Designing a minibinder against DA1-like protein

Target, DA1-like protein (possibly a single domain of it): MQTVLKRFIINNSIWRVVTVPADSEYLWDRTGNLTVATTDPKEHCIFVSEAIYGDFLLRVLIHEITHVVLWEYKIIEKIHLYCFPEFRIPMEEEICNILADYGRMVYETSYRILGGKAIFTVPYELERLVA

Starting binder, 84 residues: SKELMLAVTEVVVKLRAYLQKSGIDENSPDVQGYQASLFGGAHNGDLELVERTVAAIEQKYDMDEELKQAVARLKQVVEELKAQ

Here is the predicted structure of the unmutated complex.
Amino acid sequence: MQTVLKRFIINNSIWRVVTVPADSEYLWDRTGNLTVATTDPKEHCIFVSEAIYGDFLLRVLIHEITHVVLWEYKIIEKIHLYCFPEFRIPMEEEICNILADYGRMVYETSYRILGGKAIFTVPYELERLVA
Amino acid sequence: SKELMLAVTEVVVKLRAYLQKSGIDENSPDVQGYQASLFGGAHNGDLELVERTVAAIEQKYDMDEELKQAVARLKQVVEELKAQ
């Protein structure tokens, strides 16, 4: 089965999306469970099962890209600071799920209020500096 | 479980093949919802959600033999997990 490489840039870092077979060892998450996608911060890679497609694939990519954002902007360090060790992974997953499930609602509602396309938002860390 | 995840994967793959062969839109909200429910149910060990989703698929489609077999294998895995 062929692996498809796609590249993207977040925080001036190059990341790759790699399609793998559904039984690939690259799809074992941090708790040892087989899943449909994983993010490897050391390799700057998102691995995705070849079996998923369409809008569900989009939802999964939003979830995995949120992991990339949390890592690239050092939000993982805040999670570690605010959460007991046993809640760190569940909190990270919850954040990724909120973006995957509700992110569009938040953005579209904001655009509807302003009557047009919003400018890209400033990352949370820079907002603190300005405030 | 690995077995549950692979069994739902087989159903998703065979359902997609059936839809393509039958000229049915694989990107419809219903079909994408089946993906979300099957993979989510398998990941979380939510056997009831997997069963309800399988039932919905069976009710909606006149399945071909390959999809029927994938569904049967998934049901067998679900029953084995319930017995634990």

All structures and outcomes here are computed predictions, and none has been checked by experiment.

What happens with N27P/Q32H, in a loop and the second helix of the binder? The candidate ranks worse than the starting design. Binder Q32 lay against target G54 and D55 and hydrogen-bonded to the backbone of D55 and F56. The binder now docks differently, with H32 hydrogen-bonding to target D101 and touching Y102, while P27 only grazes target D55. Losing the original backbone bonds may be the cost, though the stiffer loop could also matter. The starting design remains the running best.

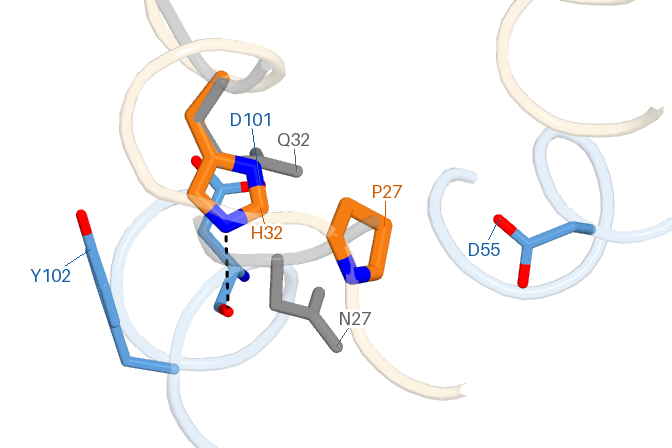
Q32H and N27P near target D55, D101 and Y102, with the old binder laid onto the new pose, old side chains in gray, new ones in orange and target residues in blue. These views use one predicted model apiece and draw its polar contacts as dashes; only those that persist from model to model count as bonds in the text.

How does L6K/Q35M fare? It also ranks worse. On the first helix, binder L6 rested on target D23 and L34, but lysine finds no lasting partner. On the second, Q35 hydrogen-bonded to the backbone of target Y53 and lay against Y53 and F56. Methionine keeps the packing and adds I52, but cannot make that bond. Either loss could contribute.

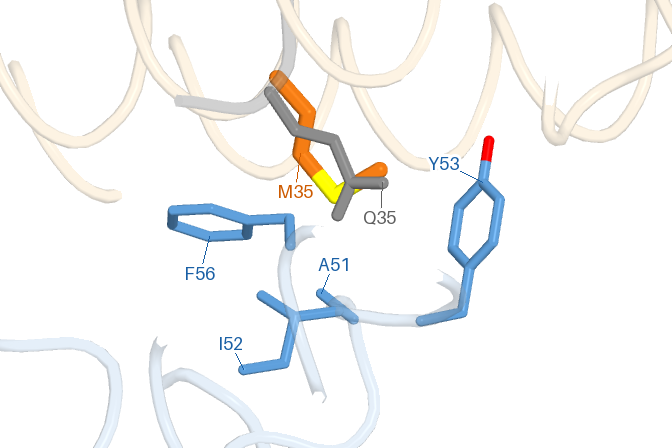
Q35M beside target I52, Y53 and F56.

What does Q35W/F39H do, a turn apart on the second helix? The ranking is far worse, and the binder can no longer be placed reliably on the target. Binder F39 had covered a hydrophobic patch of target V36, I52 and F56. Histidine is smaller and more polar, so it probably suits that patch less well, and tryptophan may crowd the space Q35 occupied.

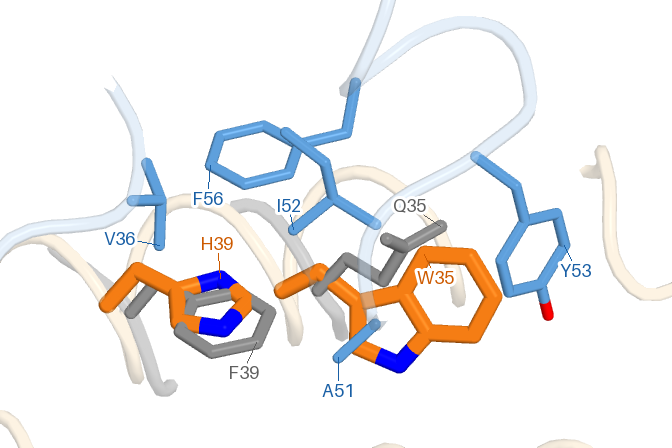
Q35W and F39H with target V36, I52, Y53 and F56.

How does K2R/Q35M/F39A compare? It ranks far worse, with no dependable docking. Arginine keeps the charge of binder K2, which lay against target W28, whereas alanine removes the whole ring of F39. Uncovering the hydrophobic patch is a plausible cause, although the edits cannot be separated.

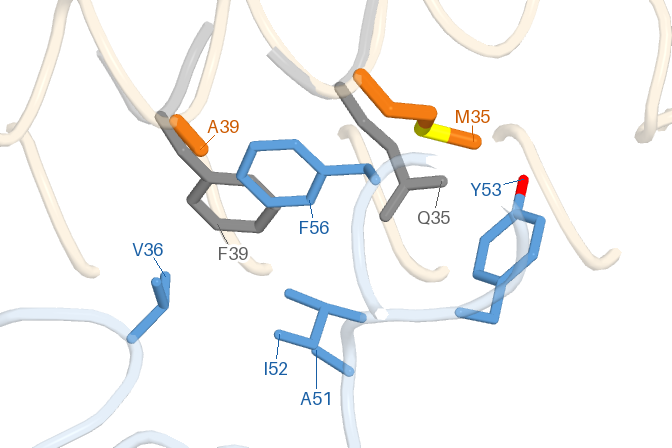
F39A and Q35M near target V36, I52, Y53 and F56, laid onto the earlier design's pose.

What comes of M5F/Q35K/A36V? This candidate ranks far worse, and its position on the target is uncertain. Binder M5 had touched target L34, and the small A36 sat against target F56. A branched valine may not fit there, and lysine trades the neutral amide of Q35 for a charge beside aromatic rings.

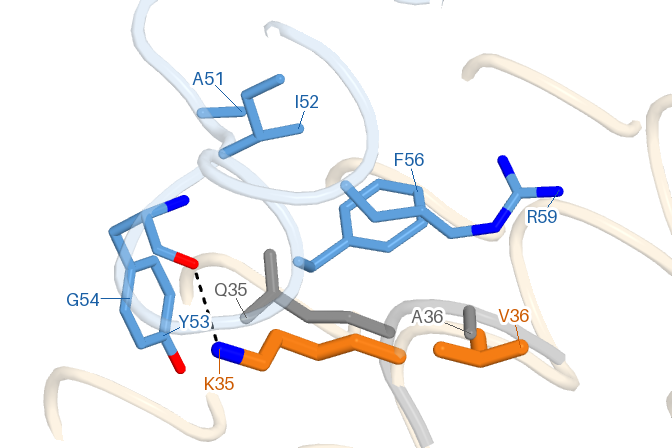
Q35K and A36V near target Y53, F56 and R59.

What is the effect of L6A/R16S/F39I? The result ranks far worse, and no trustworthy complex emerges. Each edit shrinks a binder side chain that touched the target: L6 at D23 and L34, R16 at Y53, and F39 at the hydrophobic patch. The combined loss of packing probably explains the drop.

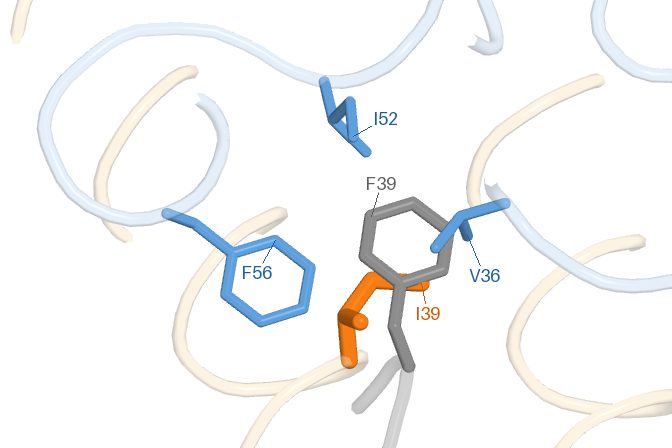
F39I facing target V36, I52 and F56.

How does L6W/Q35Y turn out? It ranks far worse, leaving the docking unresolved. Large aromatic rings replace the binder's leucine near target L34 and its glutamine near target Y53. They offer more surface, but may be too bulky for sites that slimmer side chains already filled.

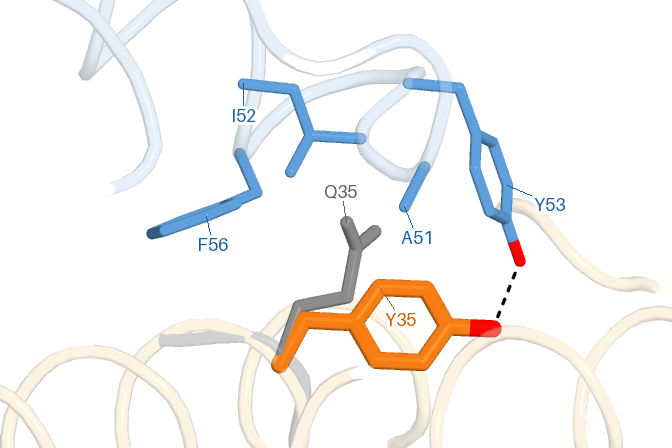
Q35Y next to target I52, Y53 and F56.

Where does M5F/E10D/Q35M land? It ranks about level with the running best. Binder F5 keeps the methionine's contact with target L34 and extends to T35 and V36, while position 10 stays clear of the target with either acid. M35 again exchanges the backbone hydrogen bond for contact with target I52. That bond is evidently dispensable here, though the added packing of F5 may offset a loss. The result also points toward L6K as the trouble in L6K/Q35M. None of these edits is kept.

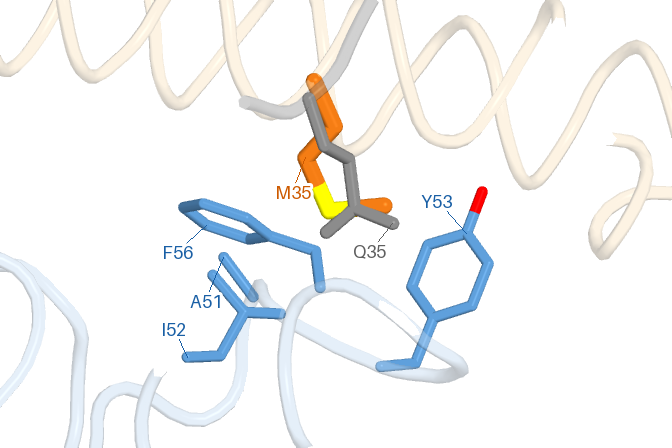
Q35M alongside target I52, Y53 and F56.

What about R16Q/E26R, in the first helix and the loop after it? The pair ranks far worse and gives no reliable binding arrangement. Binder R16 and E26 both lay against target Y53. Glutamine shortens one side chain and removes its charge, and arginine reverses the charge of the other, which may disrupt how they hold the tyrosine.

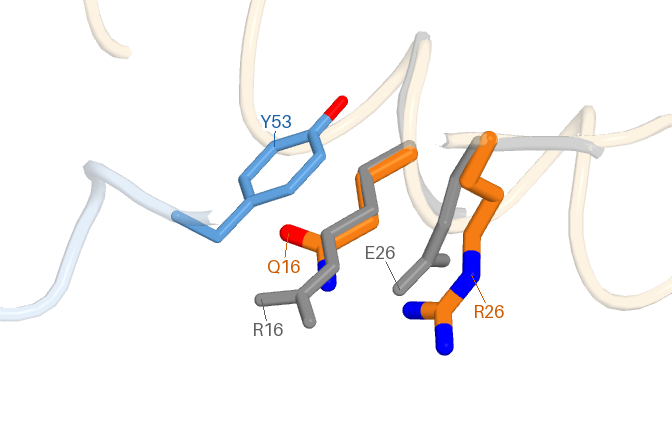
R16Q and E26R around target Y53.

How does the binder respond to L6Y/E26Y/A36V? It ranks far worse, and where it sits becomes unclear. All three side chains grow at existing contacts: position 6 at target D23 and L34, position 26 at Y53, and position 36 at F56. Crowding is a reasonable guess. A36V has now appeared in two large drops, though never alone.

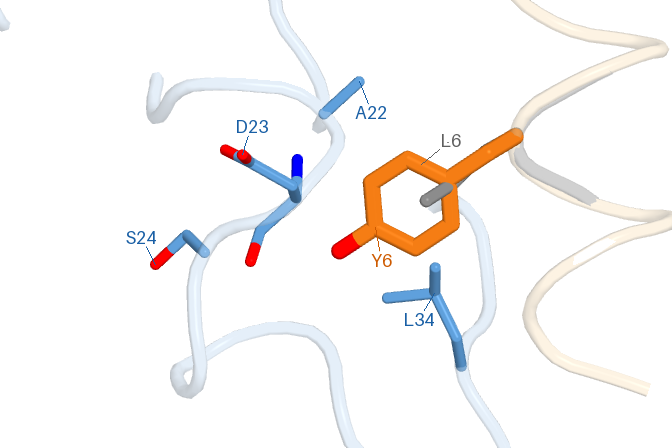
L6Y near target A22, D23 and L34, laid onto the earlier design's pose.

What does L6V/Q35F bring? A far worse ranking follows, without a credible placement. Valine may be too short to reach target D23 and L34 as binder L6 did. Phenylalanine, like tryptophan and tyrosine before it, puts a rigid ring where the flexible Q35 met target Y53 and F56.

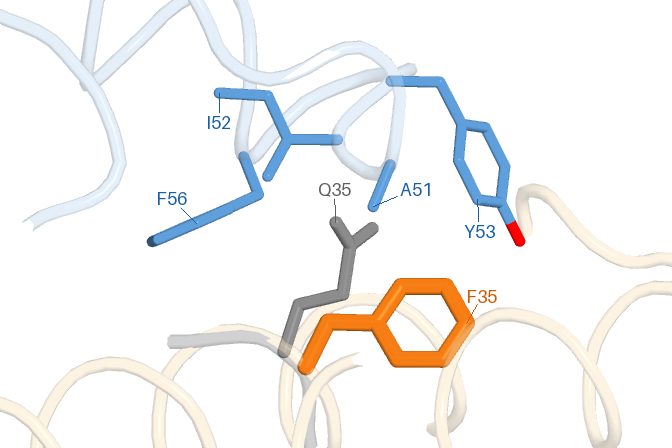
Q35F by target I52, Y53 and F56.

What happens with L15F/Q32S/H43Y? This candidate ranks better and becomes the running best. Binder H43, on the second helix, only brushed target D29 and T35. Tyrosine reaches farther into that loop, hydrogen-bonding to D29 and T31 and lying against D29, N33 and T35. The small S32 hydrogen-bonds to target D55 and keeps the bond to the F56 backbone, and neighboring binder V31 now meets target Y53. Position 15 has no regular target contact before or after. Y43, with a ring for packing and a hydroxyl for polar partners, looks the likeliest contributor, but it is not isolated. All three edits carry forward.

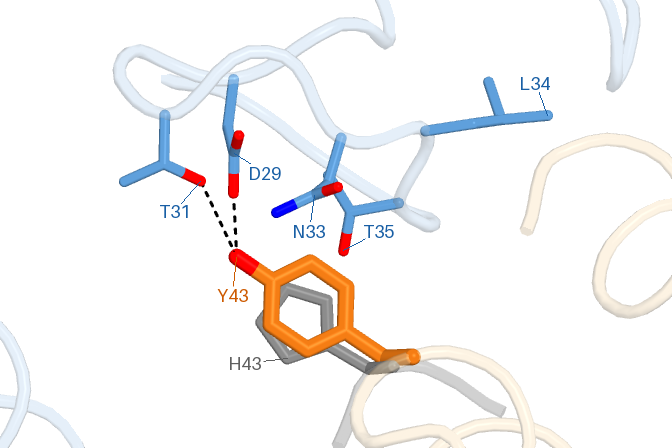
H43Y at target D29, T31, N33 and T35.

How does K2R/F39Y/Y43S fare on this new background? It ranks worse than the running best. Binder S43 loses the tyrosine's hold on the target loop, and R2 only skims target D23, W28 and L34, where lysine rested on W28. Y39 still covers the hydrophobic patch, and binder M5 picks up target T35. The drop fits a useful role for Y43, though the other edits may share the blame.

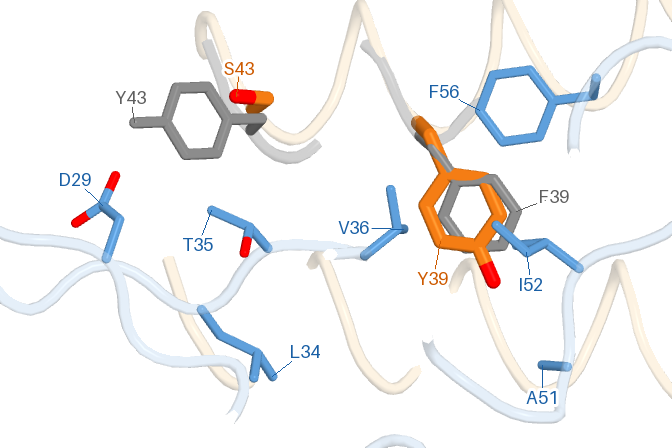
F39Y and Y43S with target D29, T35, V36, I52 and F56.

What follows from L6I/E26K/Q35R? The candidate ranks far worse, with no convincing docked structure. Binder E26 and Q35 both touched target Y53, and making them positive near binder R16 may cause repulsion. Isoleucine also branches closer to the backbone than leucine, which could alter the fit against target L34.

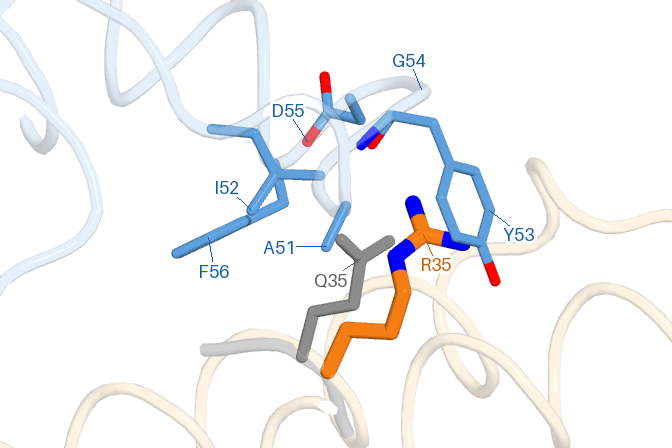
Q35R near target Y53, D55 and F56, laid onto the earlier design's pose.

How does M5K/R16K, both on the first helix, compare? It ranks far worse, and the prediction cannot settle the binder's position. Binder K5 brings a charge to hydrophobic target L34, which both methionine and phenylalanine could contact. K16 keeps its charge but lacks arginine's flat guanidinium group, which may suit the ring of target Y53.

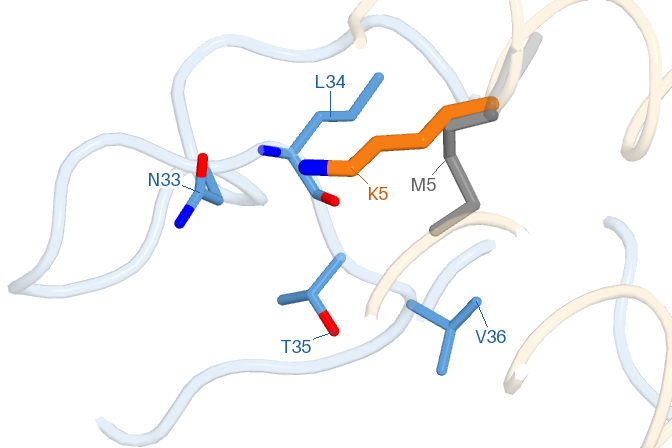
M5K near target L34, T35 and V36, laid onto the earlier design's pose.

What is the outcome of E26V/Q35A/F39Y? Here the ranking is far worse and the docking doubtful. Binder V26 and A35 shorten two side chains that met target Y53, and alanine cannot form the glutamine's hydrogen bond. Since Y39 kept its contacts in an earlier candidate, the losses around Y53 are the stronger suspects.

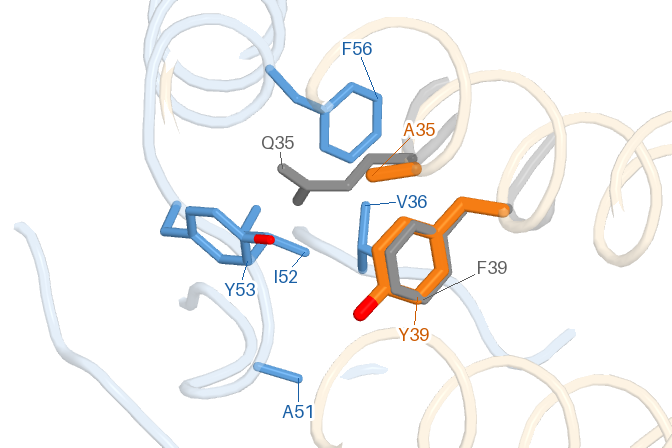
F39Y and Q35A with target V36, I52, Y53 and F56, laid onto the earlier design's pose.

What does V13R/R52K do, on the first and third helices? It ranks better and becomes the running best. Binder V13 touched target A51, whereas the long, positive R13 forms a salt bridge with E50 in the same loop. Binder position 52 stays away from the target with either side chain, so the new charge pair is the likely source of the gain.

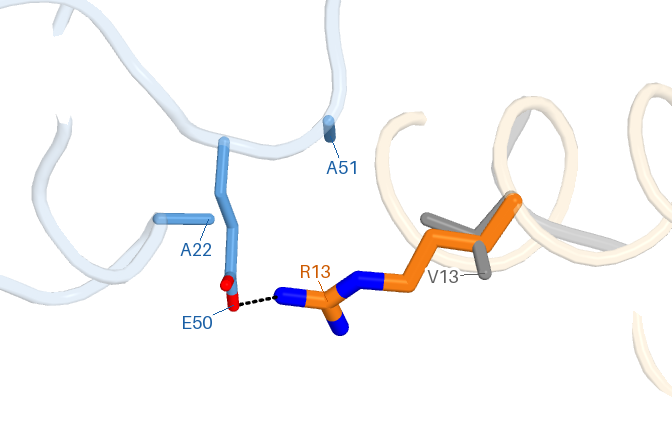
V13R with target A22, E50 and A51.

Which design is best overall? The one carrying V13R/L15F/Q32S/H43Y/R52K ranks better than the start and has a confidently predicted interface.

Its sequence: SKELMLAVTEVVRKFRAYLQKSGIDENSPDVSGYQASLFGGAYNGDLELVEKTVAAIEQKYDMDEELKQAVARLKQVVEELKAQ

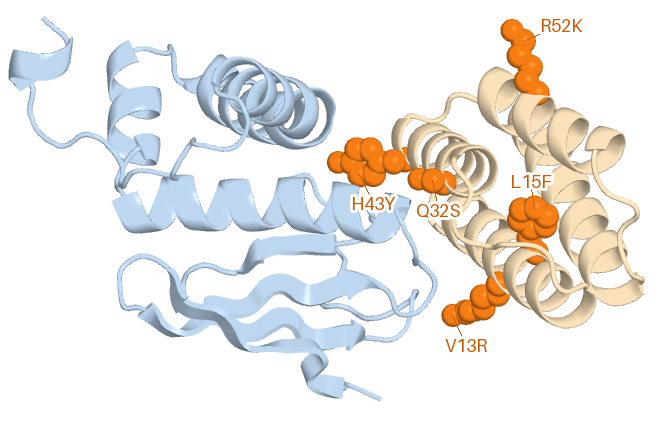
The whole final complex, with the target in pale blue, the binder in pale orange and side chains that differ from the start as orange spheres.

What does this target want from a binder? The predictions favor an aromatic ring at binder position 39, with phenylalanine the best supported, over target V36, I52 and F56, and a small A36 beside it. Around target Y53 they favor binder R16, E26, V31 and Q35, with methionine tolerated at 35 in one combination. Near target L34 they favor leucine at binder position 6 and methionine or possibly phenylalanine at 5, while K2 rests on target W28.

The better-ranked designs add polar contacts around this core: binder Y43 hydrogen-bonding to target D29 and T31, S32 to the F56 backbone, and R13 pairing with E50. The predictions argue against rings or positive charges at binder position 35, shrinking F39 or Y43, enlarging A36, putting lysine at 5 or histidine at 32, and replacing L6, R16 or E26. Every edit came with others, so these preferences are inferred from combinations.